The target is an excisionase from Providencia, or possibly one domain of it. Its sequence is: MKTVWIDEKSFLEMAQIGWIDYNNARLDDNKLLGIELPPRKKFPNHTYLKMTLADVTRFINDYNEAKKNQHD

The site spans the target's N-terminal segment and two helical stretches, mixing nonpolar and polar side chains. Facing it is a nanobody of 123 residues, which starts as: QVQLVESGGGLVQAGGSLRLSCAASGRTSINQLYGWFRQAPGKERESVAAIIASTGSTHYADSVKGRFTISRDNSKNTVYLQMNSLKPEDTAVYYCAAVWRSSSPGGRASVYWGQGTQVTVSS

Backbone model:
């Protein structure tokens, strides 16, 4: 792996996103509050899909900004 | 907010070692991850190491596995990157990153970055 990969469970815990909202977004438009979810990759011999740490940190930053704009 | 300050960069010959430190300060928050990124001239910034706060699990890019070790001090908001067997290809500005959330129920997570520290590995 050329970079650091994080599994979905760790991503959701860090971003403070519930599995229901997450799965619904993946099945719909792949977005939360208009922010595109990180791309996922399946690796051979790995149980869980993974995302790069760079994509995860970028998503968390954008999602946090979107949440601020939504309410006080 | 949280502030991150890197230190420990410098010039070293190939095969040498350096230890980077990243000290976190600021408001009381819940740390969820520390990571180290690097950016070489003319290249995109890439992640090299991360430590997950809840499990203590560590993750590395293949290019640094076996040579770099990320760790944290149990009593401090400090994370380290021990870099051994350094190669000229490791030359870059190294950035500390952290994911923190508020302690409030349903609190938002935020990403913080340090200013970067230069690591130069001569052949």
């Amino acid at each position: 792996m050329k970079t650091v990969w994080i599994d979905e469970k760790s991503f959701l815990e860090m971003a403070q996103i519930g599995w229901i909202d997450y799965n619904n977004a993946r099945l719909d438009d792949n977005k939360l509050l208009g922010i595109e979810l990180p791309p996922r990759k399946k690796f051979p011999n790995h149980t869980y899909l993974k995302m790069t740490l760079a994509d995860v940190t970028r998503f968390i930053n954008d999602y946090n900004e979107a949440k601020k704009n939504q309410h006080d | 907010q949280v502030q991150l300050v890197e230190s420990g960069g410098g010039l070293v010959q190939a095969g040498g070692s350096l230890r980077l430190s990243c000290a976190a300060s600021g408001r009381t928050s819940i740390n969820q991850l520390y990571g180290w990124f690097r950016q070489a001239p003319g290249k995109e910034r890439e992640s090299v190491a991360a430590i997950i706060a809840s499990t203590g699990s560590t993750h590395y890019a293949d290019s640094v596995k076996g040579r770099f070790t990320i760790s944290r001090d149990n009593s401090k908001n400090t994370v380290y990157l021990q870099m051994n067997s350094l190669k000229p290809e490791d030359t870059a500005v190294y950035y500390c990153a952290a994911v923190w959330r508020s302690s409030s129920p349903g609190g938002r997570a935020s990403v913080y970055w340090g200013q970067g520290t230069q690591v130069t590995v001569s052949s």

Numbering runs sequentially along each chain and follows no antibody scheme. Every structure here is predicted, and every effect on binding is a computed judgment of the modelled interface, not a measurement.

At the start, the binder's CDR1 residues Gln32 and Leu33 lie against target Met14, while its framework meets the target's first four residues, Leu53 and Ala54. CDR2 reaches target Glu13, and CDR3 spreads over target Met14, Gln16 and the stretch from Thr57 to Lys68. Each candidate mutates the current lead, which is initially this starting design.

What happens with asparagine in place of Ser110, in the binder's CDR3?

Result: The candidate underperforms the current lead in silico. Ser110 hydrogen-bonds to target Asn64, and the mutant has no reliably predicted pose. Asparagine can also form hydrogen bonds, but its larger amide may not fit where the small hydroxyl does. Serine stays.

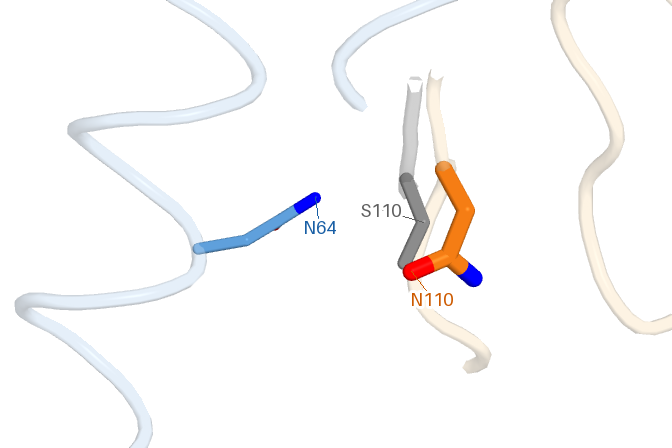
Asparagine in place of Ser110 is shown near target Asn64, with the old side chain gray, the new one orange and the target blue. The close-ups each come from a single predicted structure, whose polar contacts are dashed; only those that persist from model to model count as bonds in the text.

How does the binder fare with phenylalanine in place of His59 in CDR2 and tyrosine in place of Ala109 in CDR3?

Result: The pair underperforms in silico and is dropped. His59 only grazes target Val4, Trp5 and Ile6, as Ala109 does target Met14, Ala15, Ile60 and Asn64. With both mutations, the binder's placement becomes uncertain. Light contact need not mean there is room for a larger ring, though neither mutation can be blamed separately.

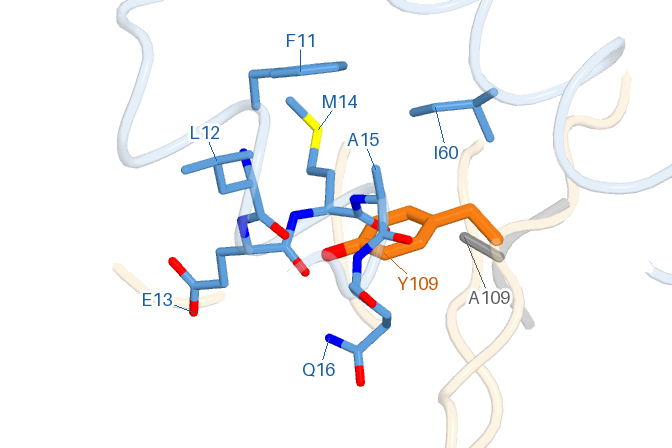
Tyrosine in place of Ala109 is overlaid on the earlier pose, near target Met14, Ala15, Gln16 and Ile60.

What comes of phenylalanine in place of Arg108, in CDR3?

Result: In silico, this candidate roughly matches the current lead. The ring rests against target Asn64, Lys67 and Lys68, just as arginine does, and the backbone of binder Ala109 gains a hydrogen bond to Asn64. Removing a positive charge beside two lysines might be expected to help, but no clear benefit appears, and the mutation is not kept.

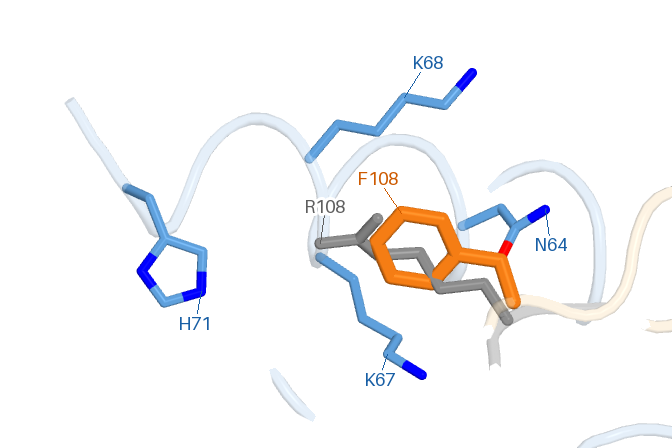
Phenylalanine in place of Arg108 appears with target Asn64, Lys67, Lys68 and His71.

Suppose the binder has tryptophan in place of Leu33 in CDR1 and glutamine in place of Ala109 in CDR3: what follows?

Result: It underperforms by a wide margin in silico, and both mutations are discarded. Leu33 makes nonpolar contact with target Met14 and Leu53, and Ala109 sits lightly against the target nearby. No dependable pose emerges for the mutant. Both mutations add bulk near Met14, so crowding is plausible, but their effects cannot be separated.

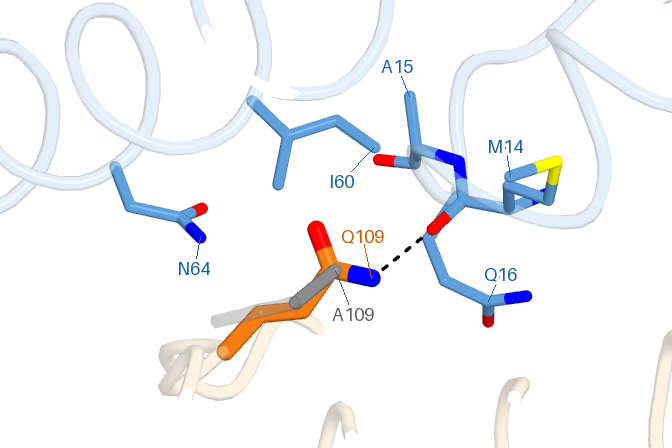
Glutamine in place of Ala109 is drawn with target Met14, Ala15, Gln16, Ile60 and Asn64.

What is the effect of asparagine in place of Arg101, in CDR3?

Result: This mutation heavily underperforms in silico, so arginine remains. Arg101 lies against target Gln16, whereas the mutant cannot be placed with confidence. Arginine's long side chain offers packing surface as well as charge, and asparagine may be too short to supply that contact.

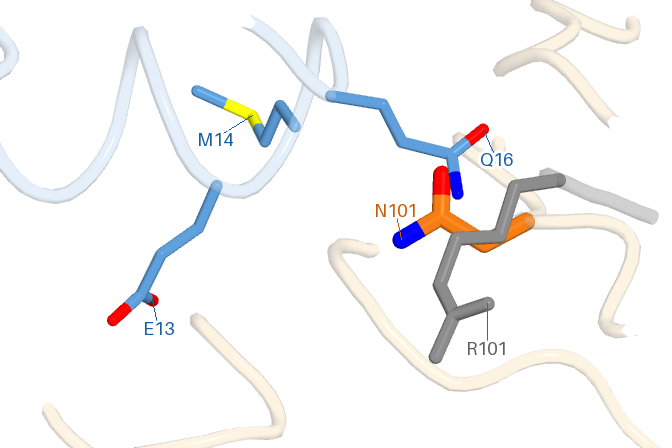
Asparagine in place of Arg101 is shown beside target Glu13, Met14 and Gln16.

How does threonine in place of Ser54, in CDR2, compare?

Result: The two designs are about level in silico, and the current lead stands. Serine hydrogen-bonds to target Glu13, while threonine makes no persistent target contact despite retaining a hydroxyl. That hydrogen bond therefore seems to contribute little, as is common when water can satisfy the same groups.

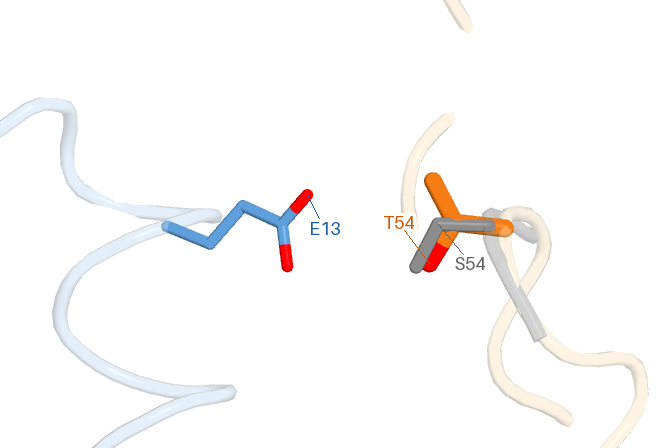
Threonine in place of Ser54 appears with target Glu13.

What about tyrosine in place of Val111, in CDR3?

Result: The candidate greatly underperforms in silico and is set aside. Val111 nestles against Thr57 and Ile60 on a target helix, and with tyrosine the prediction settles on no trustworthy arrangement. A compact nonpolar side chain suits those neighbours, and a long ring with a polar tip probably does not.

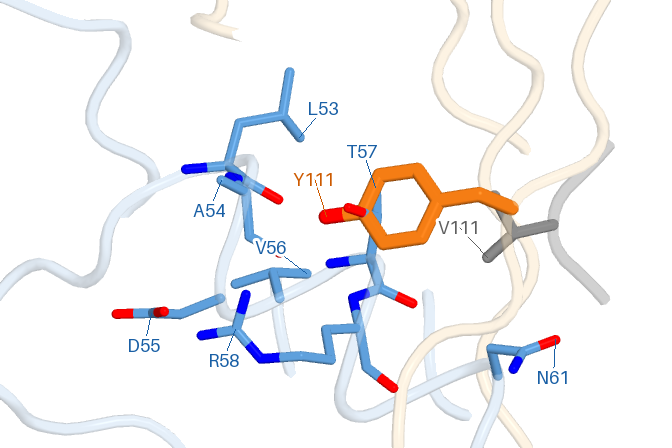
Tyrosine in place of Val111 is overlaid on the earlier pose, near target Leu53 through Arg58 and Asn61.

What happens when CDR3 takes alanine in place of Arg101 and glycine in place of Ser110?

Result: Together they underperform in silico, and neither is carried forward. The mutations remove the side chains that meet target Gln16 and hydrogen-bond to target Asn64, and the resulting pose is uncertain. Either loss, or glycine's added flexibility, could be responsible.

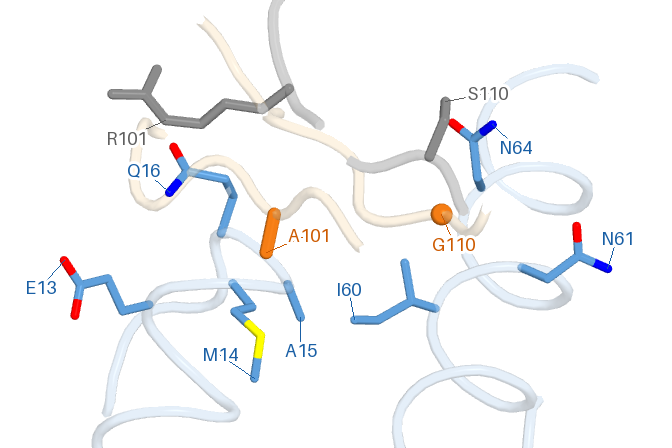
Alanine in place of Arg101 and glycine in place of Ser110 are overlaid on the earlier pose, with target residues including Gln16, Ile60 and Asn64.

What does isoleucine in place of Val99 do in CDR3?

Result: It outperforms in silico, and this candidate becomes the current lead. Valine contacts target Met14, whereas isoleucine, one carbon larger, contacts target Ile60. The extra reach plausibly gives a better nonpolar fit. The gain comes even though binder Lys43 now sits near the like charge of target Lys2.

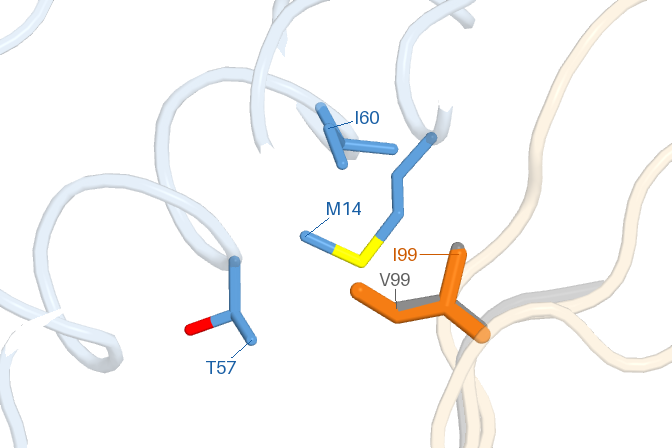
Isoleucine in place of Val99 is drawn with target Met14, Thr57 and Ile60.

How does the design respond to phenylalanine in place of Trp100 and glycine in place of Arg108, both in CDR3?

Result: This pair outperforms the current lead in silico, and both mutations are kept. Neither ring at position 100 holds a lasting target contact. Arg108, by now hydrogen-bonded to target Asn64 as well as lying along Lys67 and Lys68, gives way to a glycine that merely brushes target Gln16 and Lys67. The close approach of binder Lys43 to target Lys2 also disappears. Less repulsion or a more comfortable loop shape could explain the gain, but neither mutation can take the credit alone.

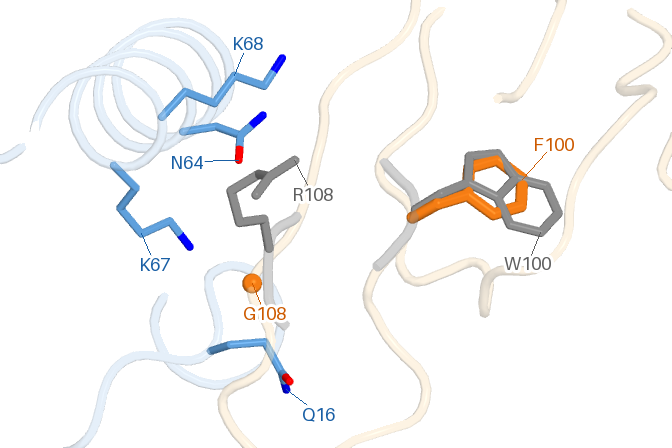
Glycine in place of Arg108 and phenylalanine in place of Trp100 appear with target Gln16, Asn64, Lys67 and Lys68.

What if that loop now has asparagine in place of Gly108?

Result: Performance is essentially unchanged in silico, so glycine stays. Where glycine hardly meets the target, asparagine rests against target Asn64 and Lys67 and hydrogen-bonds to both. These bonds may only repay the cost of shedding water and ordering the side chain. More contacts do not automatically improve predicted binding.

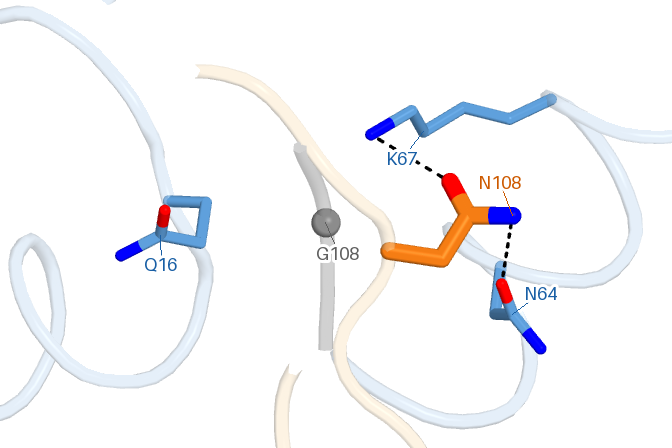
Asparagine in place of Gly108 is shown with target Gln16, Asn64 and Lys67.

Back in CDR2, what comes of phenylalanine in place of Ser54?

Result: The candidate outperforms in silico and takes over as the current lead. Serine by this stage only skims target Glu13. Phenylalanine lies across target Ser10, Glu13 and Met14, and binder Ile52 gains contact with Met14 too. Those three target residues share one face of a helix, and the flat ring appears to cover their nonpolar portions well.

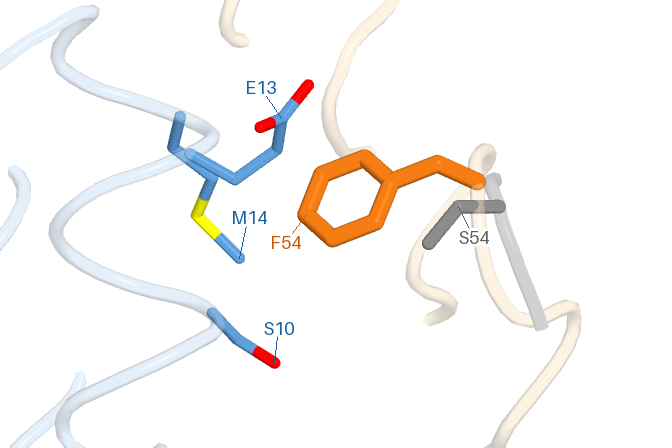
Phenylalanine in place of Ser54 is drawn beside target Ser10, Glu13 and Met14.

How does asparagine in place of Phe54 fare at the same position?

Result: Asparagine underperforms in silico and is not adopted. It hydrogen-bonds to target Glu13 but gives up the ring's broad contact with the helix, and binder Ile52 loses its packing against target Met14. Covering this surface seems to be worth more than the polar bond.

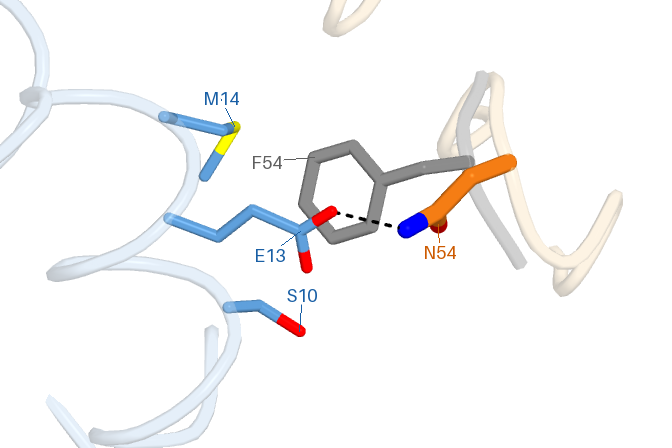
Asparagine in place of Phe54 appears with target Ser10, Glu13 and Met14.

And what about tyrosine in place of Phe54?

Result: In silico, tyrosine underperforms phenylalanine, which stays. The new ring still lies against target Glu13 but no longer against Ser10 or Met14, and the contact between binder Ile52 and Met14 is lost. The added hydroxyl may shift the ring because it needs room and a polar partner. Being aromatic is apparently not enough.

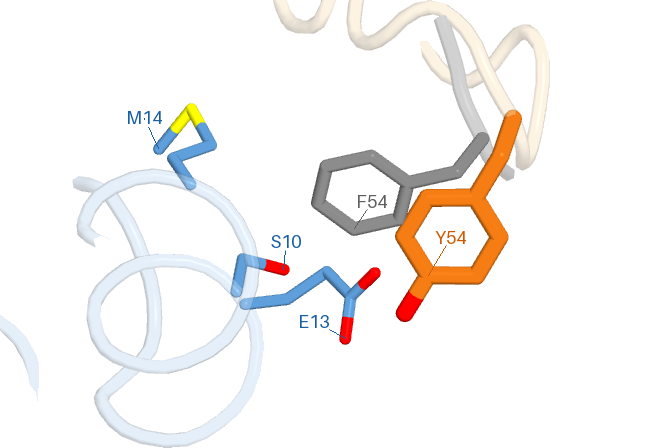
Tyrosine in place of Phe54 is shown near target Ser10, Glu13 and Met14.

What follows from leucine in place of Phe54?

Result: This candidate underperforms sharply in silico and is dropped. Of the ring's contacts with the helix, only a faint touch on target Glu13 remains. Leucine is nonpolar but lacks phenylalanine's reach and flat face, suggesting that shape matters. The contacts do not fully explain why it falls further than asparagine.

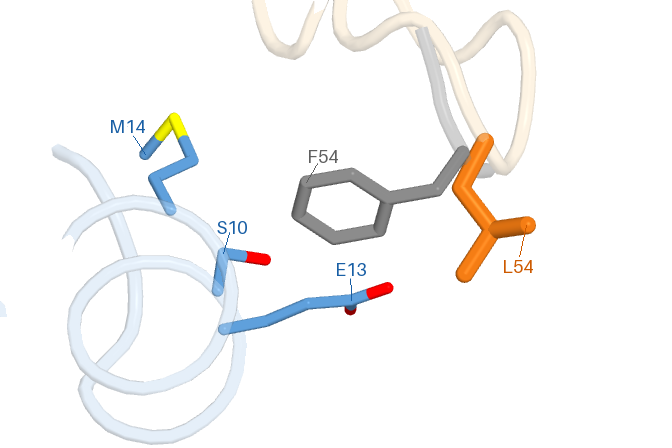
Leucine in place of Phe54 is drawn with target Ser10, Glu13 and Met14.

In CDR3, what is the effect of histidine in place of Val111?

Result: Histidine underperforms by a large margin in silico, and valine is retained. Valine's fit against target Thr57 and Ile60 gives way to a complex with no reliable pose. As with tyrosine here, a larger and more polar ring probably suits this spot poorly.

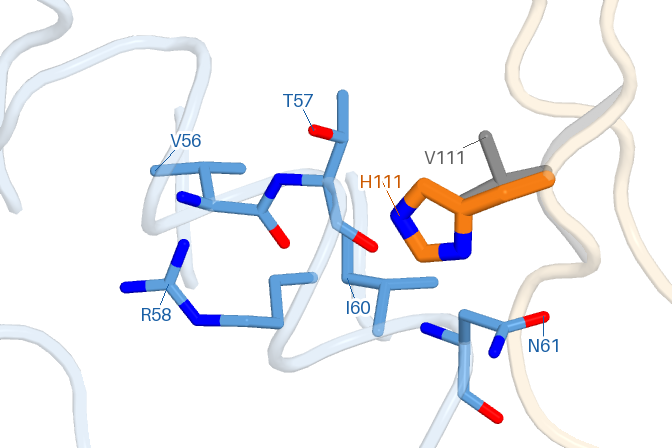
Histidine in place of Val111 is overlaid on the earlier pose, near target Val56, Thr57, Arg58, Ile60 and Asn61.

What happens with serine in place of Ile52, in CDR2?

Result: The mutant strongly underperforms the current lead in silico, so isoleucine stays. Ile52 presses against target Met14 alongside binder Phe54, and with serine the binder's position is uncertain. A small polar residue likely leaves a gap in the nonpolar cluster around that methionine.

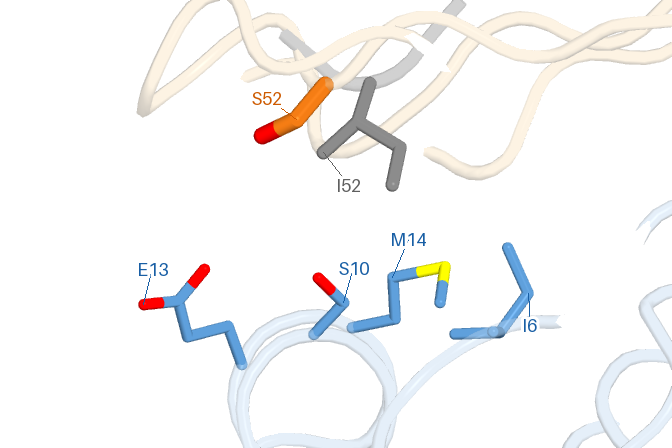
Serine in place of Ile52 appears with target Ile6, Ser10, Glu13 and Met14.

The best design overall carries phenylalanine in place of Ser54, isoleucine in place of Val99, phenylalanine in place of Trp100 and glycine in place of Arg108. It far outperforms the starting design in silico, and its interface is predicted with confidence. Its sequence is: QVQLVESGGGLVQAGGSLRLSCAASGRTSINQLYGWFRQAPGKERESVAAIIAFTGSTHYADSVKGRFTISRDNSKNTVYLQMNSLKPEDTAVYYCAAIFRSSSPGGGASVYWGQGTQVTVSS

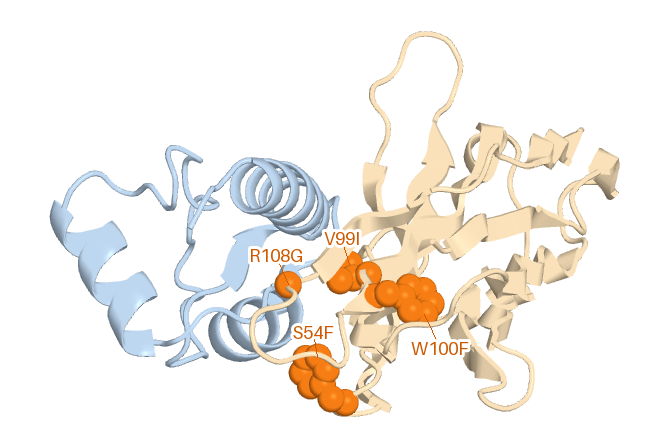
The whole final complex shows the target in pale blue and the binder in pale orange, with side chains that differ from the start as orange spheres.

What, then, does this target want from a binder? The predictions favor well-fitted nonpolar contact with both helical stretches. Around target Met14, that means binder Leu33, Ile52 and Phe54, with phenylalanine preferred over serine, asparagine, tyrosine and leucine. At target Ile60, it means the branched aliphatic side chains of binder Ile99 and Val111, the latter also meeting target Thr57.

Around these patches, the predictions favor keeping the binder's long Arg101 against target Gln16 and its small Ser110 bonded to target Asn64. Binder position 108 is tolerant, and glycine there is favored in combination with Phe100. The binder's Gln32, Phe37, Ser47, Ala61 and Asp62 also support the modelled interface, although no candidate tests them.

The predictions disfavor polar rings at binder position 111, a small polar residue at 52, a shorter side chain at 101 and an amide at 110. Bulk at 109 also deserves caution, though it is tried only alongside other mutations. Extra hydrogen bonds from positions 54 and 108 bring no predicted gain, and at 54 they are a poor trade for close nonpolar packing.